Mutating an antibody against a Xanthomonas DUF7696 protein

The target is a DUF7696 family protein from Xanthomonas, possibly a single domain of it.

Target sequence, whose residues carry no prefix: MTDDATEQQRRACEARHYLRQGYTDRASVTQLLARITQQLGVASATALHQEMRRQWECRAQWQQEQTR

Starting antibody Fv, with heavy (H:) and light (L:) chains each numbered sequentially: VH: EVQLVESGPALVKPTQTLTLTCSFSGFSLSTGDYEVSWIRQPPGKALEWLALIESLLGVDYITYSSSLKTRLTISKDTSKSQVVLTMTNMDPVDTATYYCARKDILDFSPSGGFDLWGRGTLVTVSS VL: QPVLTQPPSASGTPGQRVTISCSGSSSNIGIFDVSWYQQVPGTAPKLLIYGNNKRPSGVPDRFSGSKSATSASLAISGLQSEDEADYYCAAADSSDSYSRVFGGGTKLTVL

Predicted structure:
């Protein structure tokens, strides 16, 4: 079972994954959230969105680590 | 035209509850495109962020300043295009100009910036 | 009271380059983007710089921002009389998720 720290790391990595794939403008973010909502429900989509916002604001910390 | 306009009382007595309304036009809060924050500025002093609300996919997310959390309530009424801030137990140190401001939550390029502000409303707390 | 430290005042003459500093810590500027706001006295703040160094549409290119370590800087080249205003930096802080912290403000006087 994952604890809270491990689950937070998983969510952070997932958010970074989508940001690295270029999900950063209105159209692409809207499309992603609609897909996640359909697949995993609203709670998962909104949690992902919140984490993407956090990771975007600190992207300098992780983009230097082998990202484009 | 995209606008935010603050409204509320100009004068409040100590201990009373302040209710402020941010009315907006030209954009929608119901689709989750924007967050709306309240920010205040005592005369001659720095800006202080108070609270935010955003709605995404029918779910509201609300954050309060940790130092003022017990005194603040923020809500929205999308049918009226309004965001409402309530602040309890007002004190003369709460005298300030109160602003509402927005930030895009879907286009991450402008993230971290409040790109539209209301003109502000001065609230004086005096006995 | 302000988490981010700015000089309380700065000055310059028309045509000069002026810089305004913003000093933070590893919990804010060290990991989060910086934005800058211009506030002409009696008016609402206006977004001047976001994402450390990007300008919104309508902001002249003589305004520029930069960030190094836990500090940020706003530069104004070709100083003009209408640049006389208060300038505030802002960033998120890791101790308050989505909370914003502002600098104490810098009053810029154009001599």
């Amino acid at each position: 079972m994952t604890d809270d720290a491990t689950e937070q790391q998983r969510r952070a990595c997932e958010a970074r994954h989508y940001l690295r794939q270029g999900y950063t403008d209105r159209a692409s973010v809207t499309q992603l959230l609609a897909r996640i909502t359909q697949q995993l429900g609203v709670a998962s989509a909104t949690a992902l969105h919140q984490e993407m916002r956090r990771q975007w604001e600190c992207r300098a910390q992780w983009q230097q680590e082998q990202t484009r | 035209e995209v606008q935010l306009v603050e409204s509320g009382p100009a004068l409040v007595k100590p201990t009373q509850t302040l209710t402020l309304t941010c009315s907006f036009s030209g954009f929608s809060l119901s689709t989750g495109d924007y967050e709306v924050s309240w920010i205040r500025q005592p005369p001659g002093k720095a800006l202080e962020w108070l609270a935010l609300i955003e709605s995404l996919l029918g779910v509201d997310y609300i954050t309060y300043s940790s130092s003022l959390k017990t005194r603040l309530t923020i809500s929205k009424d999308t049918s009226k295009s309004q965001v409402v801030l309530t602040m309890t137990n007002m004190d003369p140190v709460d005298t300030a100009t109160y602003y509402c401001a927005r930030k895009d939550i879907l286009d991450f390029s402008p993230s971290g910036g409040f790109d539209l502000w209301g003109r502000g409303t001065l609230v004086t707390v005096s006995s | 009271q302000p988490v981010l430290t700015q000089p309380p005042s700065a000055s310059g003459t028309p045509g000069q380059r002026v810089t305004i500093s913003c000093s933070g810590s590893s919990s804010n500027i060290g990991i989060f983007d910086v934005s800058w706001y211009q506030q002409v006295p009696g008016t609402a703040p206006k977004l001047l710089i976001y994402g450390n160094n990007k300008r919104p549409s309508g902001v002249p290119d003589r305004f520029s921002g930069s960030k190094s370590a836990t500090s940020a800087s706003l530069a104004i080249s070709g100083l003009q009389s209408e640049d006389e205003a208060d300038y505030y930096c802002a960033a998120a802080d890791s101790s308050d998720s989505y909370s914003r912290v502002f600098g104490g403000g810098t009053k810029l006087t154009v001599l």

All structures and binding outcomes here are computed predictions, with no experiment behind them.

1. In predicted binding, is H:D104N + H:F108G an improvement or a regression over the template (the best design so far, initially the starting one)? A large regression. In the template's CDR-H3, H:D104 forms a salt bridge with R26, while H:F108 nestles among L19, T24, M52, R53 and W56, its backbone hydrogen-bonding to T24 and W56. The variant cannot be placed reliably on the target. Removing the ring probably empties a well-filled hydrophobic site, although the charge is lost at the same time.

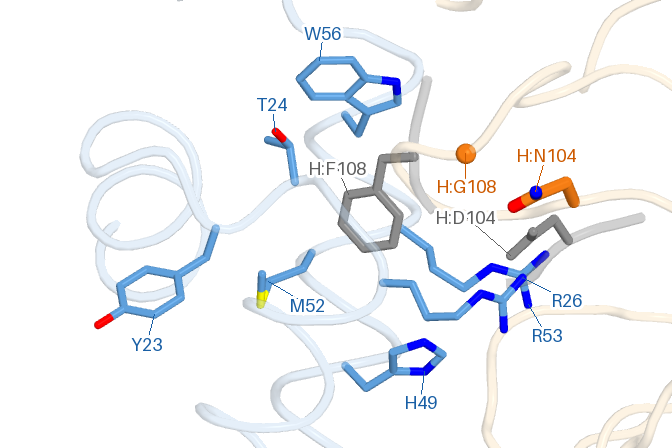
H:D104N + H:F108G laid onto the template's pose near T24, R26, M52, R53 and W56, with old side chains gray, new ones orange and target residues blue. In every panel, a dashed line is a polar contact in that particular model; only those that persist from model to model count as bonds in the text.

2. Should H:F108H + H:G112K go into the affinity-maturation round? No; it is predicted to undermine binding. Histidine keeps a ring at H:108, but a smaller, more polar one that may suit L19, M52 and W56 poorly. H:G112, also in CDR-H3, has no lasting target contact, yet lysine could disturb the loop's shape. The variant's pose is uncertain, and neither mutation can be singled out.

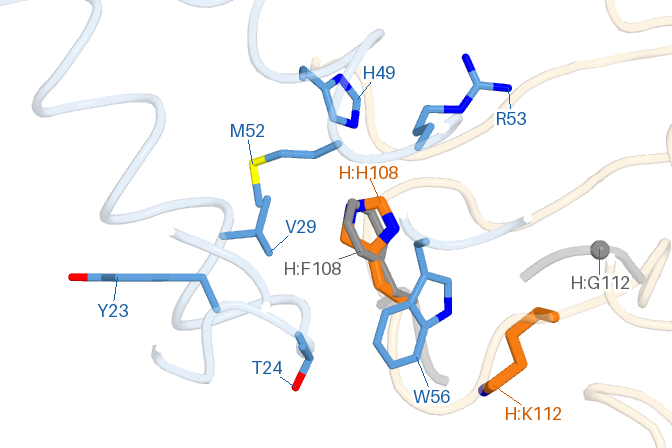
H:F108H + H:G112K with target residues including T24, M52, R53 and W56.

3. True or false: compared with the template, H:D104M + L:F32Q changes predicted binding very little. False; it deteriorates. Methionine cannot keep the salt bridge to R26, and glutamine replaces a CDR-L1 ring that rests against E57 and C58. Either loss could matter, and no dependable pose emerges to separate them.

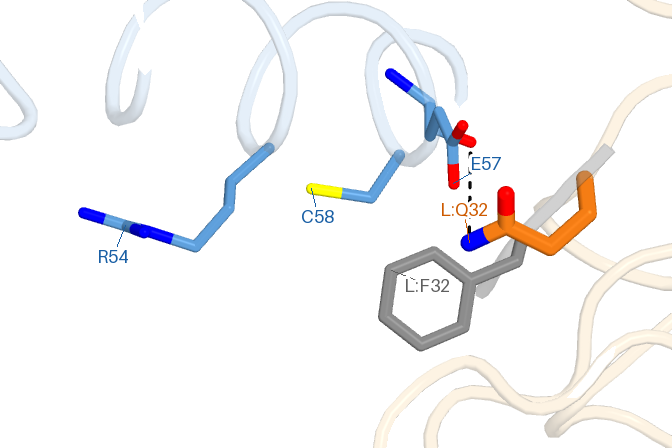
L:F32Q beside R54, E57 and C58.

4. Would H:E35D + H:L56F make the binder better? Probably not; it looks worse in the prediction. H:E35 in CDR-H1 pairs with R53, and H:L56 in CDR-H2 fits against L33, T46 and H49. Aspartate shortens the acid's reach, while phenylalanine may crowd the leucine's site. Both explanations are tentative, since the variant's placement is unresolved.

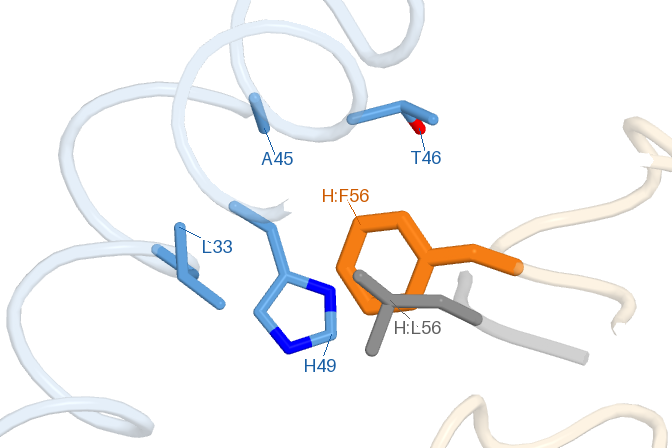
H:L56F beside L33, A45, T46 and H49.

5. Is H:E54L a predicted improvement or a regression over the template? Neither; it performs on par and is not kept. This CDR-H2 glutamate makes a hydrogen bond to Q50 and a salt bridge with R53, whereas leucine only grazes R53. Those polar contacts appear dispensable here, perhaps because their benefit hardly exceeds the cost of pulling charged groups out of water.

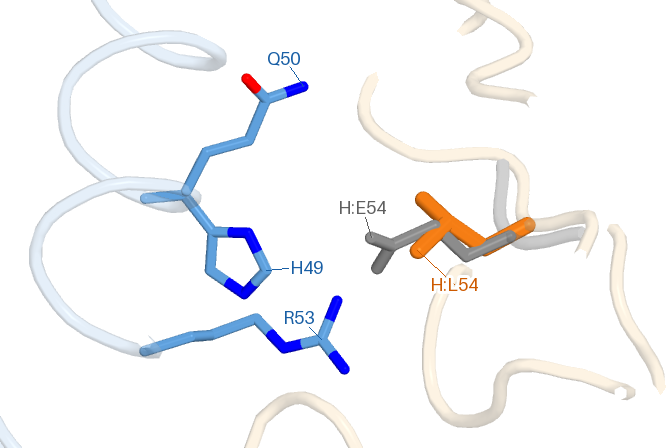
H:E54L beside H49, Q50 and R53.

6. Should H:L106V + L:Y98T go into the affinity-maturation round? No; modelled binding suffers. H:L106 in CDR-H3 leans on R26, and L:Y98 in CDR-L3 lies against R54. Both replacements are shorter and branch close to the backbone, so they may fall short of those surfaces. The model finds no convincing pose, leaving each mutation's share unknown.

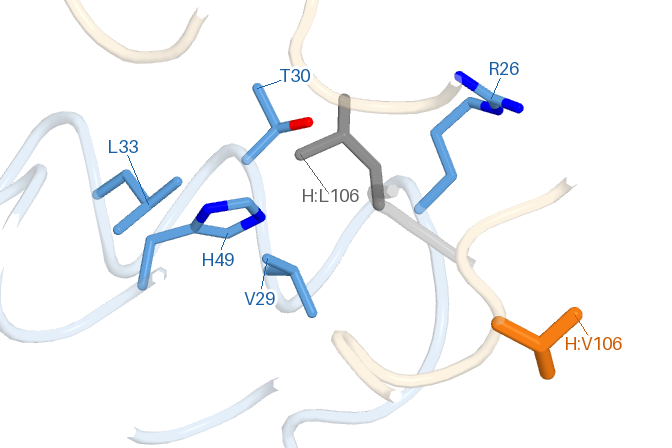
H:L106V laid onto the template's pose near R26, V29, T30, L33 and H49.

7. True or false: H:E35H + H:E54D changes the template's predicted binding very little. True, and the template stays. Both original glutamates form salt bridges with R53. Histidine at H:35 merely brushes it, while aspartate at H:54 keeps its bridge but loses the hydrogen bond to Q50. The bridge from H:D33 to R26 also disappears. As in trial 5, the interface seems to tolerate losing some charge pairs.

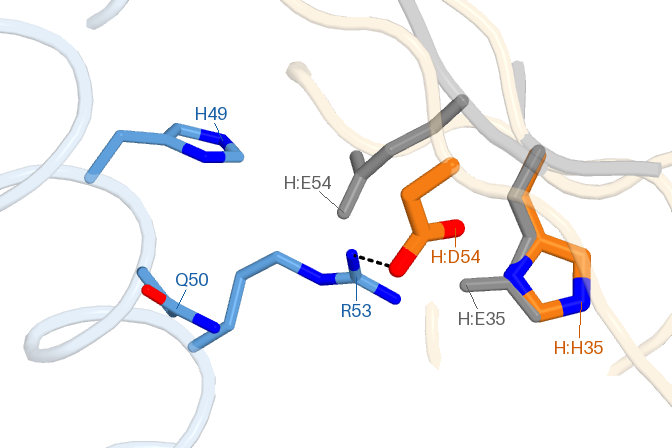
H:E35H + H:E54D beside H49, Q50 and R53.

8. Would H:Y34H + L:G51K make the binder better? Probably not; computed binding is worse. H:Y34 in CDR-H1 has only a glancing contact with R26, and L:G51 in CDR-L2 has no persistent contact at all. The variant has no trustworthy pose, and the contacts do not explain the decline. One possibility is that lysine sits uncomfortably near the target's positive R59.

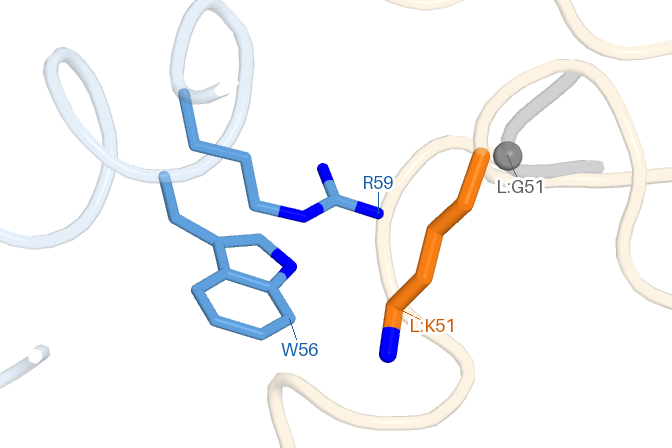
L:G51K near W56 and R59.

9. In predicted binding, is H:D104I + L:F32L an improvement or a regression over the template? A large regression. Isoleucine gives up the salt bridge with R26, and leucine replaces the flat ring against E57 and C58 with a branched chain. No reliable pose results. Greasiness alone may be insufficient at one or both positions, but this pairing cannot show which.

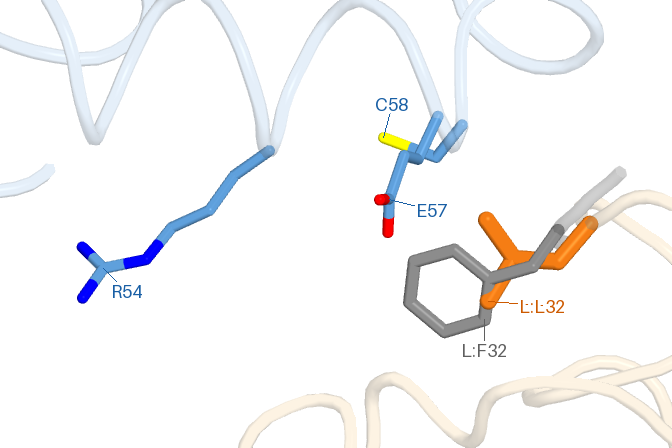
L:F32L beside R54, E57 and C58.

10. Should L:Y98L go into the affinity-maturation round? Optional; predicted binding seems unaffected, and the template keeps its tyrosine. Leucine gives up the contact with R54 and finds no stable substitute, so that contact probably contributes little. This shifts suspicion in trial 6 toward H:L106V, although threonine need not behave like leucine at L:98.

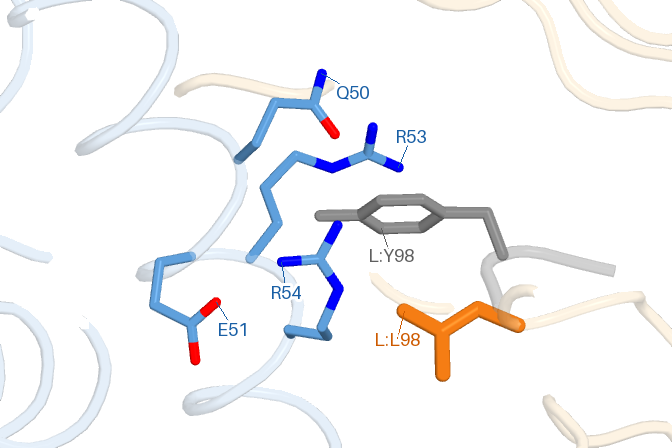
L:Y98L near Q50, E51, R53 and R54.

11. True or false: compared with the template, L:F32E changes predicted binding very little. False; it deteriorates. Glutamate removes the ring lying against E57 and C58, and the binding mode becomes uncertain. Repulsion from E57 may contribute, but the glutamine and leucine variants also decline, albeit with second mutations. The inference that fits all three is that this spot prefers a broad aromatic face.

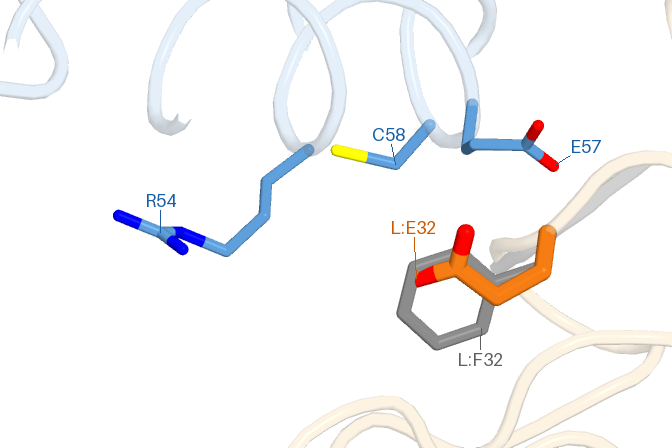
L:F32E beside R54, E57 and C58.

12. Would H:D107F + L:I31W make the binder better? Probably not; the model rates it worse. H:D107 in CDR-H3 skims T24, D25 and R26, while L:I31 in CDR-L1 rests on Q61. Both positions receive bulky rings that there may be no room for. With no settled pose for the variant, the decline cannot be assigned to either.

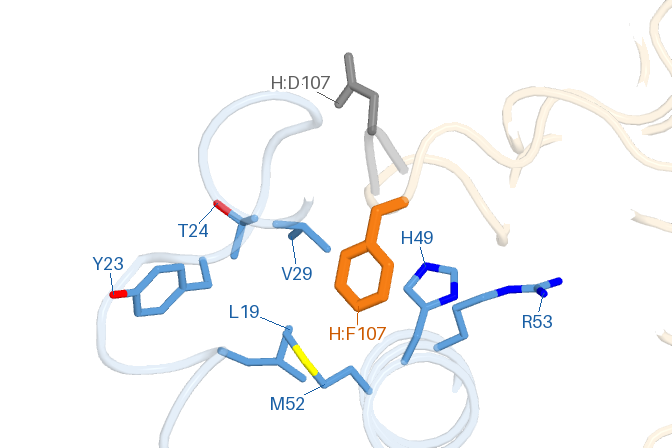
H:D107F with target residues including L19, Y23, T24 and V29.

13. Is H:I105W a predicted improvement or a regression over the template? A regression. This CDR-H3 isoleucine tucks against H49 and R53, and its backbone hydrogen-bonds to H49. The tryptophan variant cannot be positioned with confidence. Its much larger ring plausibly pushes the loop off the target helix, which would also disturb the backbone bond.

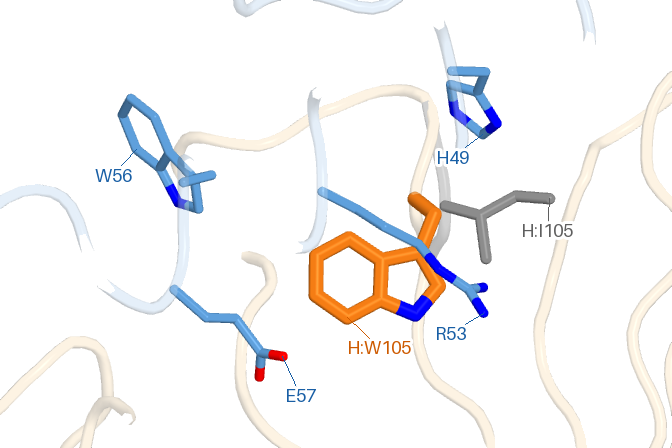
H:I105W beside H49, R53, W56 and E57.

14. Should H:D107G go into the affinity-maturation round? Yes; it is predicted to boost binding greatly, and it becomes the template. Glycine, like aspartate, only skims T24, D25 and R26, so the contact changes lie elsewhere. H:L57 gains packing with A45, H:D104 adds packing with R26, and H:Y61 hydrogen-bonds to Q50 in place of H:E54. The salt bridges from H:D33 to R26 and H:E35 to R53 are lost. Glycine may let CDR-H3 settle better through its small size and flexibility, consistent with the decline seen with phenylalanine in trial 12. It also removes a negative charge near D25.

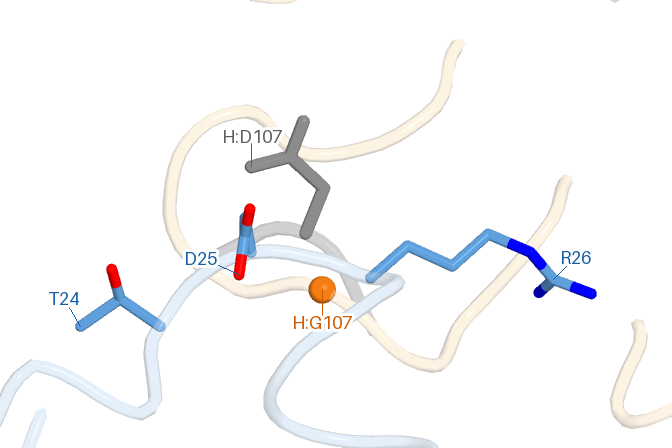
H:D107G beside T24, D25 and R26.

15. True or false: compared with the new template, H:L57F + H:S109Y changes predicted binding very little. False; it deteriorates sharply. H:L57 in CDR-H2 sits among L33, V42, A45 and T46. H:S109 in CDR-H3 lies against W56 and makes backbone hydrogen bonds with T24 and D25. The variant yields no credible pose. Both sites look snug, so an added ring at either could pry the surfaces apart.

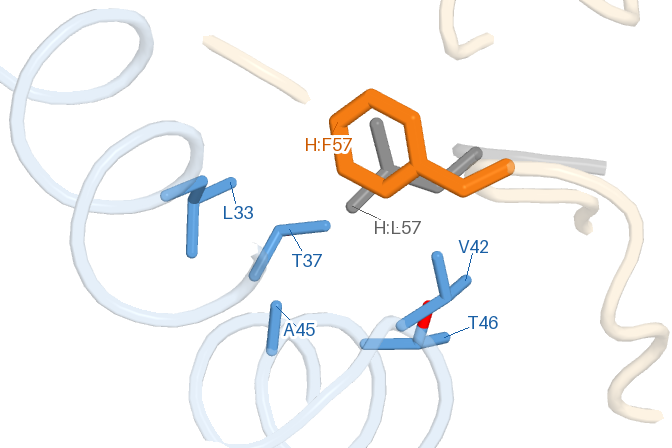
H:L57F beside L33, T37, V42, A45 and T46.

16. Would H:D104W + L:K54Q make the binder better? Probably, yes; predicted binding improves, and both mutations join the template. Tryptophan gives up aspartate's salt bridge with R26 but still lies against it, while H:L106 shifts from R26 to H49. A broad aromatic ring can stack on arginine as asparagine, methionine and isoleucine cannot, which may explain the contrast with earlier H:104 variants, though those had other partner mutations and lacked H:D107G. L:54 in CDR-L2 makes no sustained contact before or after, but its contribution cannot be excluded.

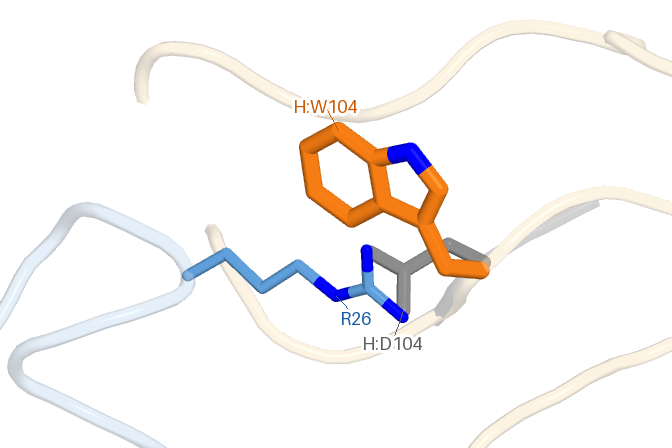
H:D104W beside R26.

The best design overall is H:D107G + H:D104W + L:K54Q. It is predicted to bind far better than the starting antibody, with moderate confidence in the modelled interface.

Final sequence: VH: EVQLVESGPALVKPTQTLTLTCSFSGFSLSTGDYEVSWIRQPPGKALEWLALIESLLGVDYITYSSSLKTRLTISKDTSKSQVVLTMTNMDPVDTATYYCARKWILGFSPSGGFDLWGRGTLVTVSS VL: QPVLTQPPSASGTPGQRVTISCSGSSSNIGIFDVSWYQQVPGTAPKLLIYGNNQRPSGVPDRFSGSKSATSASLAISGLQSEDEADYYCAAADSSDSYSRVFGGGTKLTVL

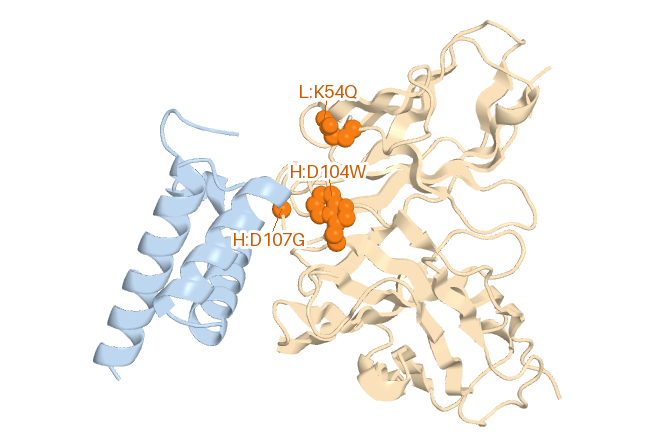
The final complex, with the target pale blue, the binder pale orange and side chains that differ from the start as orange spheres.

For this target, the predictions favor an interface built around CDR-H3. They keep phenylalanine at H:108 among L19, M52, R53 and W56, a small residue at H:109 for backbone bonding to T24, and leucine at H:106, which ends up against V29, T30 and H49. Glycine at H:107 is the clearest single gain, and tryptophan at H:104 appears to suit R26. Around this core, they favor leucines at H:56 and H:57 on the helix bearing A45, T46 and H49, and an aromatic ring at L:32 against E57. The acids at H:35 and H:54 and the tyrosine at L:98 look more negotiable.

The predictions argue against tryptophan at H:105 and glutamate at L:32. With less certainty, because the mutations come in pairs, they also disfavor shrinking H:106 or H:108 and adding rings at H:56, H:57, H:107, H:109 or L:31. Close fit seems to count for more on this surface than preserving every salt bridge.